# Shaping a minibinder against a clostridial NUDIX protein

The surface this binder covers lies mostly on loops near the N-terminus of its target, a NUDIX domain-containing protein from Clostridia. Aromatic and aliphatic side chains sit there among charged ones, with exposed backbone available for hydrogen bonds. The binder is a helical minibinder of 71 residues. All structures and outcomes here are computed predictions, and none is an experimental measurement.

Target sequence: MEFKYCTICGEKLIGKEISDEGILPYCQSCQRPYFSIFNVSVLVAVMKDDKVLLIKQNYVSQNNWVLVAGYIQKGETAEETVFREVEEETGLKARECKYIESYFHVKNEMLMLGFLVSVDDDRCVPGKEVDEINWFNINEAVDLIREGSTAQKHIMNVRKYLGLDKS

Starting binder: RLPPSEQVEQRVARYQGSIPAAAAIQQISMVLLRNPDAKEDVQEILEDFGPDEQREILRVAREIVEEVLAQ

Predicted complex (target, then binder):
Amino acid sequence: MEFKYCTICGEKLIGKEISDEGILPYCQSCQRPYFSIFNVSVLVAVMKDDKVLLIKQNYVSQNNWVLVAGYIQKGETAEETVFREVEEETGLKARECKYIESYFHVKNEMLMLGFLVSVDDDRCVPGKEVDEINWFNINEAVDLIREGSTAQKHIMNVRKYLGLDKS
Amino acid sequence: RLPPSEQVEQRVARYQGSIPAAAAIQQISMVLLRNPDAKEDVQEILEDFGPDEQREILRVAREIVEEVLAQ
């Protein structure tokens, strides 16, 4: 998303060349440039042994199996978001998480940060917006997730990281 | 007393929606505080959003403007 109006004075922004950044929206009166913004979210593979946790959320998943995910809120680190989203959606309390890889959705202008969370206790309490939750063997989960999705890519990366892919 | 832009920023900070929606609310609030009749400018900001988001963004922005003006 590009800014079109100054958030300080309300004036329409002009295009101005800013050093080596190229042409940016700029407020002449406040003498300040504006940079594009996009959503940032976490994508979480919650693992116990060789099983990954999948959920269904009618609002988001359209009745498909997906991973735990959520937007990073203002003032949160990515890791804090992981712990909050895992607890909110599944009732599980994570103490540690591992960054695996990031994914950028050009169409949705969204940066997704892919994490692994390992848990000892698999007893879930589904969150308010979670319709269904279940554990699947990680190799089986790859086939359950929508082909070509970011969640499938992330499960494959986690599987490789953990050495759980079939030979 | 805080400048209008800072009063808007404080109120936008409470908004629980997406970052793009929060940025649109902030821009529209300042546009309307500058010129209450700036319908075309407001629509230019809203055009990047779907109909339901446009309605929410505009509702929240108008609430913020009313609150700032009442100070």

At the start, the binder's second helix lies along the target's N-terminal stretch, with Gln27 hydrogen bonding to the backbone of target Lys4 and Tyr5. The third helix meets those same residues. Each mutant is made from the best design so far and compared with it.

## 1. Ser5Asp and Glu47Gln

Together, Ser5Asp and Glu47Gln are predicted to be tolerated, with no real gain. In the first helix, aspartate rests against target Ile8 as serine did. In the third, glutamine gives up the salt bridge to target Lys4. Binder Asp48 also pairs with that lysine, which may soften the loss, as may small new contacts along the second helix. The starting design stays.

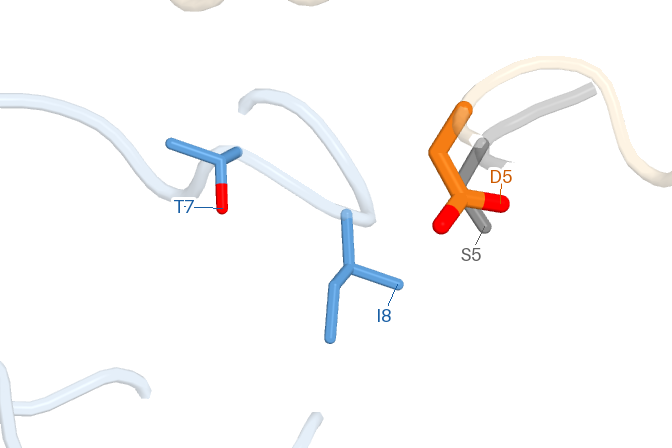
Ser5Asp beside target Thr7 and Ile8, with the old side chain gray, the new one orange and target residues blue. The close-ups each come from a single predicted structure, whose polar contacts are dashed; the text follows the consensus of the predictions, so the two can differ.

## 2. Ala13Lys and Glu44Asp

The prediction for Ala13Lys with Glu44Asp is neutral, and neither is kept. Ala13, in the first helix, only grazes target Lys74, and lysine finds no lasting partner. In the third helix, the shorter acid at 44 moves its salt bridge from target Lys12 to Lys4. It retains the hydrogen bonds to target Lys4 and Tyr5, so one ion pair seems to substitute for another.

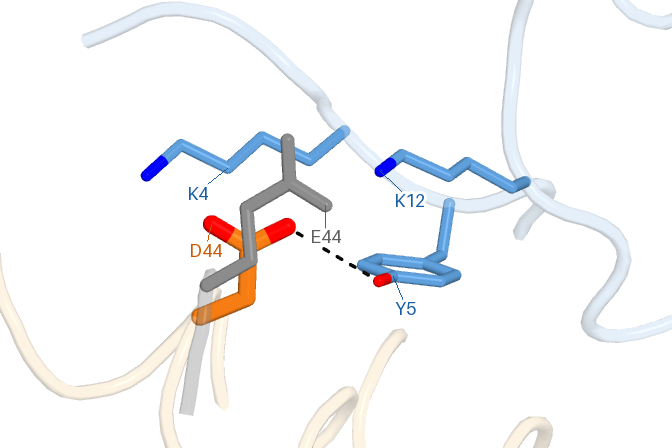
Glu44Asp with target Lys4, Tyr5 and Lys12.

## 3. Asp41Ser and Ile45Lys

Combining Asp41Ser and Ile45Lys is predicted to be severely damaging. The mutant cannot be placed reliably on the target, so its contacts are unknown. Both original third-helix residues lie against target Tyr5, and Asp41 also hydrogen bonds to it. Putting a charge in place of isoleucine beside that ring, close to target Lys4, is a plausible cause, though the replacements are not separated here.

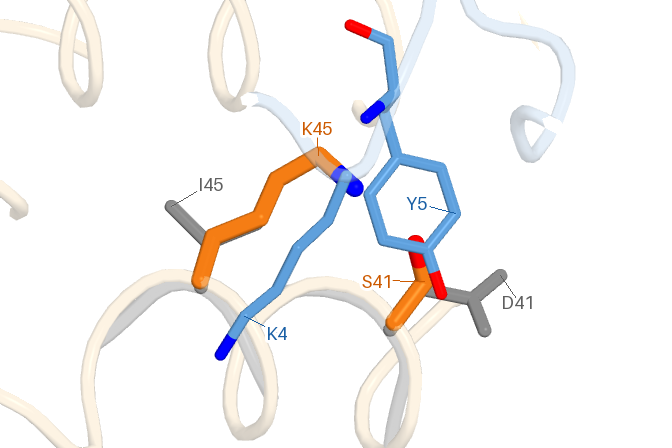
Ile45Lys and Asp41Ser near target Lys4 and Tyr5, with the mutant overlaid on the earlier design's pose.

## 4. Ser18Ala and Arg34Val

Ser18Ala and Arg34Val are predicted to be tolerated, without displacing the starting design. In the loop before the second helix, alanine is as marginal a neighbor of target Asn39 as serine was. Farther along, Arg34 lies across target Gly10 and Glu11 and forms a salt bridge with the glutamate, while valine merely brushes Cys9. That ion pair appears dispensable.

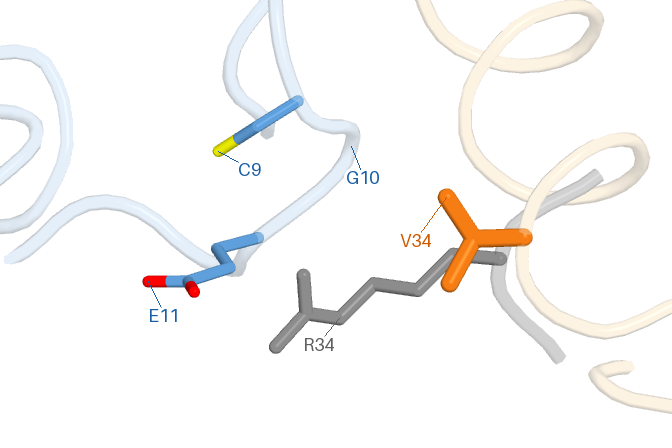
Arg34Val beside target Cys9, Gly10 and Glu11.

## 5. Arg34Tyr and Glu44Gln

A mutant carrying Arg34Tyr and Glu44Gln is predicted to be damaging. Tyrosine leaves target Gly10 and Glu11 to lean on Cys9. Gln44 preserves the hydrogen bonds to target Lys4 and Tyr5 but loses the packing on Lys4 and the salt bridge to Lys12. Since valine also gave up Glu11, the cost may come from the bulky ring or from losing both ion pairs at once.

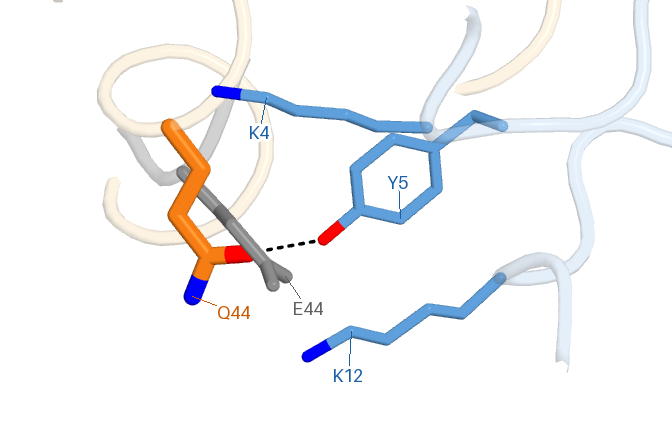
Glu44Gln with target Lys4, Tyr5 and Lys12.

## 6. Ser18Met and Pro20Ser

Ser18Met paired with Pro20Ser comes out as damaging in the prediction. Methionine reaches from the loop to target Tyr71, and binder Gln16 and Ile19 pick up contacts nearby. However, Pro20, early in the second helix, sits against target Met1 and Asn39, and serine hardly reaches either. The lost packing at 20 may outweigh the additions.

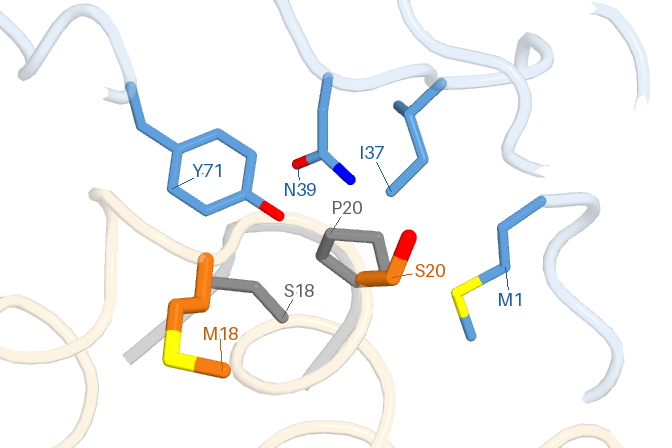
Pro20Ser and Ser18Met among target Met1, Ile37, Asn39 and Tyr71.

## 7. Ala23Arg and Val31Asn

With Ala23Arg and Val31Asn, the predicted effect is severely damaging, and no dependable binding arrangement emerges. Both positions belong to the second helix: Ala23 fits against target Met1 and Phe3, and Val31 against Tyr5. A long, charged arginine and a polar asparagine probably suit these nonpolar contacts poorly, but either could be responsible.

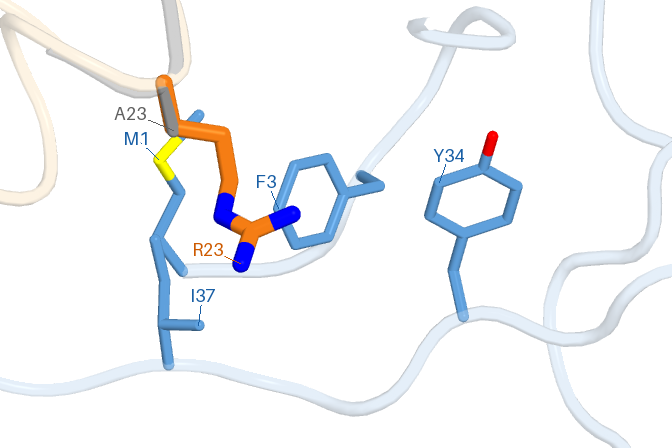
Ala23Arg near target Met1, Phe3, Tyr34 and Ile37, with the mutant superimposed on the earlier design's pose.

## 8. Glu44Arg and Glu47Gln

Glu44Arg alongside Glu47Gln is predicted to be tolerated, though no improvement. Salt bridges to target Lys12 and Lys4 disappear, and arginine brings a positive charge close to Lys12. Yet its backbone still hydrogen bonds to target Lys4, and it both bonds to and lies against Tyr5. Those interactions appear to matter more than the charge at 44.

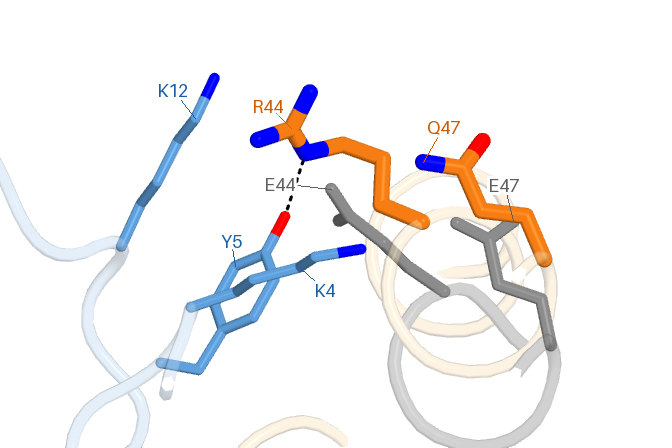
Glu44Arg and Glu47Gln facing target Lys4, Tyr5 and Lys12.

## 9. Glu44Gln and Phe49Leu

For Glu44Gln with Phe49Leu, the predicted result is essentially unchanged, so the starting design remains. Glutamine keeps the bonds to target Lys4 and Tyr5 and now hydrogen bonds to Lys12 in place of the salt bridge. In the loop after the third helix, leucine loses phenylalanine's contact with target Met1 at no apparent cost. Tolerance of Gln44 here suggests that Tyr34 contributed to the setback in mutant 5.

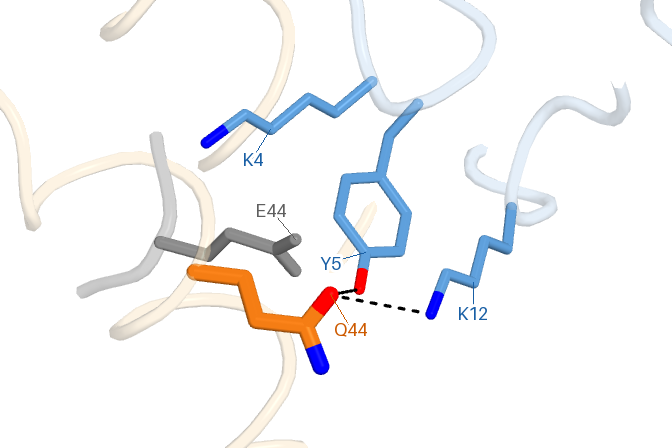
Glu44Gln alongside target Lys4, Tyr5 and Lys12.

## 10. Gln26Leu and Asp41Gly

Gln26Leu and Asp41Gly are together predicted to be tolerated, and are not carried forward. Leucine, in the second helix, largely lets go of target Thr7. Glycine gives up Asp41's hydrogen bond and most of its contact with target Tyr5, while binder Arg34 gains a bond to the backbone of target Cys9. If Asp41 can be spared, Ile45Lys becomes the likelier source of damage in mutant 3.

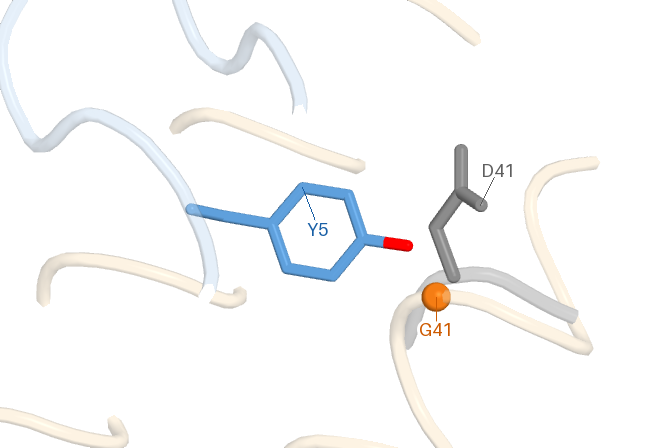
Asp41Gly next to target Tyr5.

## 11. Ala23Gln and Glu44Gln

The pairing of Ala23Gln and Glu44Gln is predicted to be neutral and leaves the starting design in place. Gln23 maintains contact with target Met1 and Phe3 and extends to Ile37. Gln44 again holds its bonds to target Lys4 and Tyr5 without the salt bridge. Position 23 evidently has room for more than alanine, so added size alone is an unlikely explanation for mutant 7.

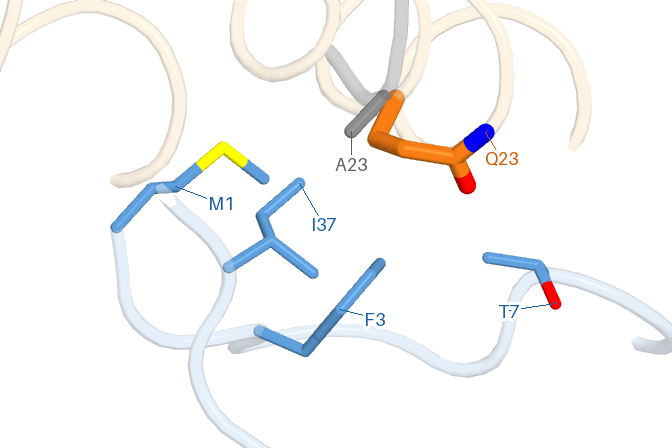
Ala23Gln among target Met1, Phe3, Thr7 and Ile37.

## 12. Ser18Thr and Pro20Arg

Ser18Thr with Pro20Arg is predicted to be advantageous. Threonine's extra methyl group offers more surface, and the residue now nestles against target Asn39 and Tyr71. Arginine keeps proline's contacts with target Met1 and Asn39, adds Phe38, and forms a salt bridge with Glu109. Its backbone also hydrogen bonds to Asn39, plausibly using the amide hydrogen that proline lacks. Either replacement may contribute, and both enter the new best design so far.

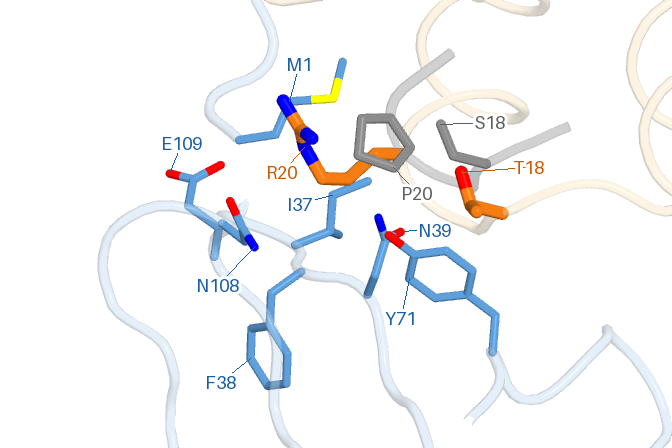
Pro20Arg and Ser18Thr with target Met1, Ile37, Phe38, Asn39, Tyr71, Asn108 and Glu109.

## 13. Arg20Tyr and Ala24Trp

Introducing Arg20Tyr and Ala24Trp is predicted to be damaging. Tyrosine still touches target Met1, but has only a hydrogen bond to Glu109 and loses Phe38 and Asn39. One helical turn away, tryptophan presses on target Met1 and Lys4, where alanine scarcely met Met1. Binder Ile19, Glu44 and Phe49 all lose packing, suggesting that the large rings disturb the surrounding fit.

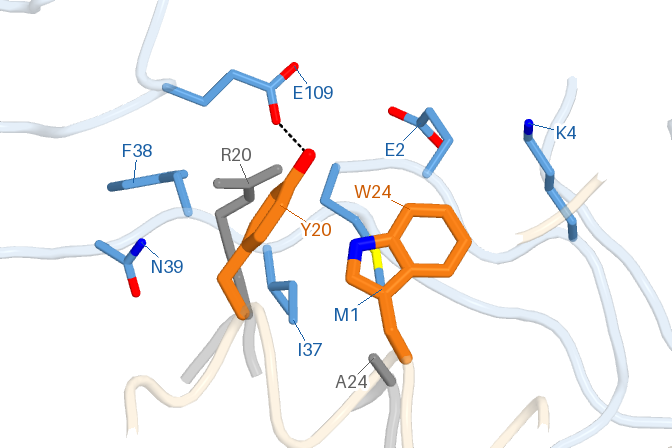
Arg20Tyr and Ala24Trp with target Met1, Glu2, Lys4, Ile37, Phe38, Asn39 and Glu109.

## 14. Ile19Pro and Gln26Asp

The prediction for Ile19Pro and Gln26Asp is advantageous, and both join the best design so far. The contacts do not explain why. Proline gives up isoleucine's packing on target Ile37 and its backbone bond to Asn39, while aspartate touches Thr7 as glutamine did. Proline often suits the start of a helix, so it may help set the shape of the second one, but its effect is not isolated.

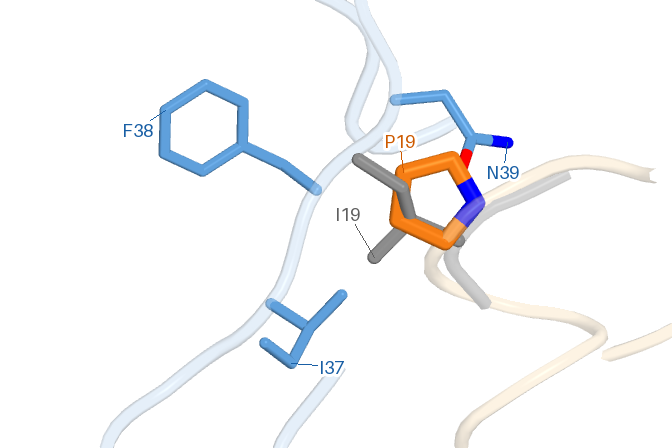
Ile19Pro beside target Ile37, Phe38 and Asn39.

## 15. Ala13Leu and Arg34Asp

Ala13Leu combined with Arg34Asp is predicted to be severely damaging, leaving no trustworthy model of the complex. In the best design so far, Ala13's backbone hydrogen bonds to target Lys74, and Arg34 still pairs with target Glu11. Aspartate would put a negative charge near that glutamate, which could cost more than simply removing the salt bridge, as valine did. Leucine may also share the blame.

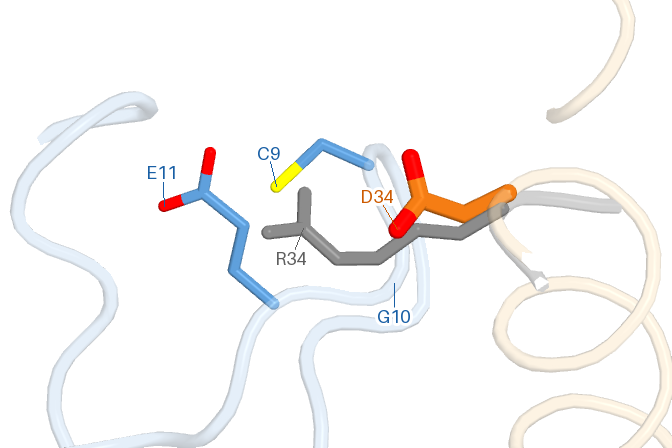
Arg34Asp near target Cys9, Gly10 and Glu11.

## 16. Thr18Ser and Arg20Gln

Thr18Ser and Arg20Gln make a severely damaging pair in the prediction. Serine keeps target Tyr71 but loses Asn39. Glutamine looks well connected: it retains arginine's contacts with target Ile37, Phe38 and Asn39, and adds Met1 and a bond to Ile37's backbone. With Glu109, though, it forms only a neutral partner's hydrogen bond. The missing charge, the missing methyl at 18, or both may matter more than those additions.

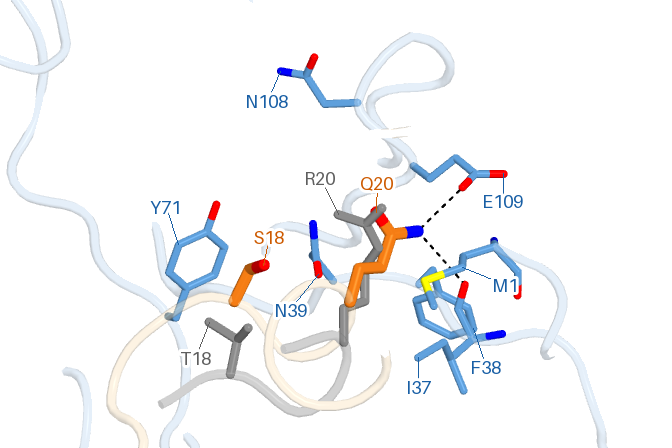
Arg20Gln and Thr18Ser among target Met1, Ile37, Phe38, Asn39, Tyr71, Asn108 and Glu109.

## 17. Thr18Val and Ala24Gly

Together, Thr18Val and Ala24Gly are predicted to be tolerated, and the best design so far stands. Valine has nearly threonine's shape and meets the same target residues, Asn39 and Tyr71, suggesting that branching matters more than the hydroxyl. Glycine, like alanine, only skims target Met1.

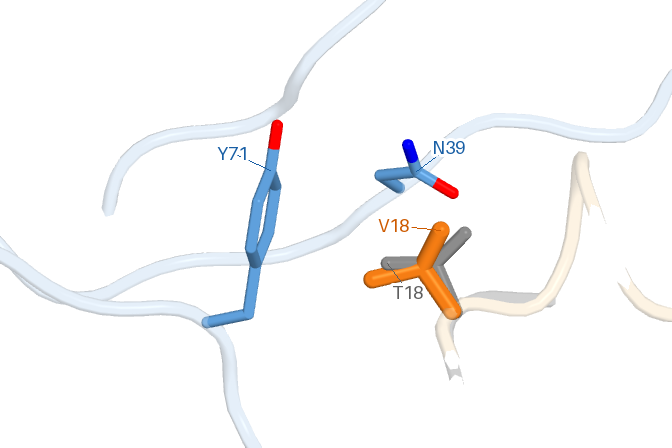
Thr18Val against target Asn39 and Tyr71.

## 18. Ala24Phe and Asp26Glu

The combination of Ala24Phe and Asp26Glu is predicted to be severely damaging. Glutamate preserves the contact with target Thr7. Phenylalanine adds packing on target Met1 and Ile37, but binder Arg20 loses touch with target Phe38. As with tryptophan, a ring at 24 may crowd its neighbors, although the longer acid cannot be ruled out.

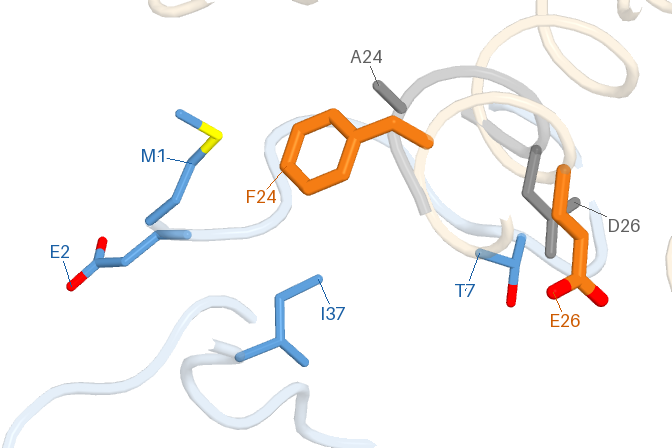
Ala24Phe and Asp26Glu with target Met1, Glu2, Thr7 and Ile37.

## 19. Ser5His and Ile45Phe

Ser5His with Ile45Phe is predicted to be severely damaging. Histidine keeps serine's contact with target Ile8. Phenylalanine stays on target Tyr5 and spreads to Lys4, while binder Asp41 loses its bond to Tyr5 and Glu44 loses its backbone bond and packing with Lys4. The larger side chain at 45 probably pushes this part of the third helix out of position.

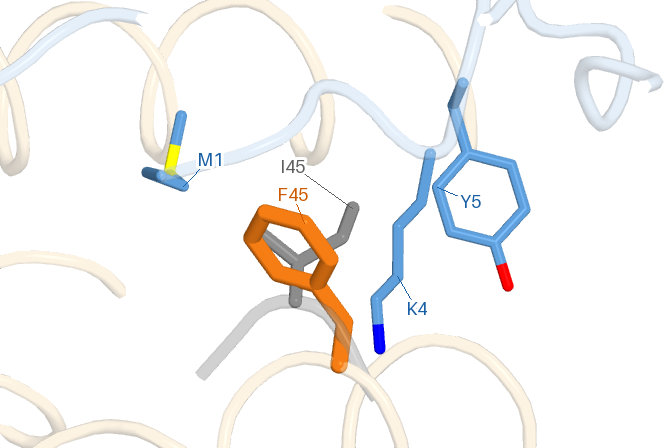
Ile45Phe beside target Met1, Lys4 and Tyr5.

## What this target wants from a binder

The best design overall is mutant 14, carrying Ser18Thr, Ile19Pro, Pro20Arg and Gln26Asp. It is predicted to improve on the start, and its interface is modelled with confidence.

Final binder: RLPPSEQVEQRVARYQGTPRAAAAIDQISMVLLRNPDAKEDVQEILEDFGPDEQREILRVAREIVEEVLAQ

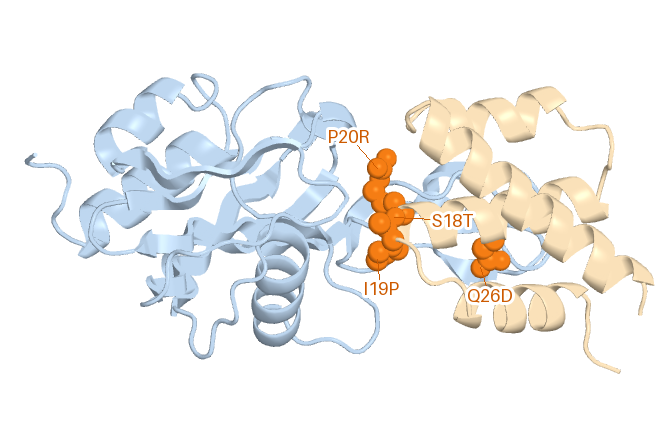
The final complex, with the target pale blue, the binder pale orange and side chains that differ from the start as orange spheres.

The predictions favor a close fit around target Phe3, Lys4 and Tyr5. Binder Gln27, never replaced, bonds to the backbone there, while nonpolar Val31 and Ile45 lie against Tyr5. Position 23 accepts alanine or glutamine. Position 44 takes acidic, neutral or basic side chains, with its bonds to target Lys4 and Tyr5 intact.

Around target Asn39, Tyr71 and Glu109, the predictions favor a small, branched threonine or valine at binder position 18 and arginine at 20, which combines packing, a backbone bond and a salt bridge. Pro19 and Asp26 are favored as a pair. The salt bridges from binder positions 34, 44 and 47 appear more negotiable.

Because replacements came in pairs, the cautions are inferences. The predictions favor keeping binder position 24 small and avoiding lysine or phenylalanine at 45, aspartate or tyrosine at 34, and arginine at 23 together with asparagine at 31. Above all, they favor leaving out bulky side chains that gain contacts at their neighbors' expense.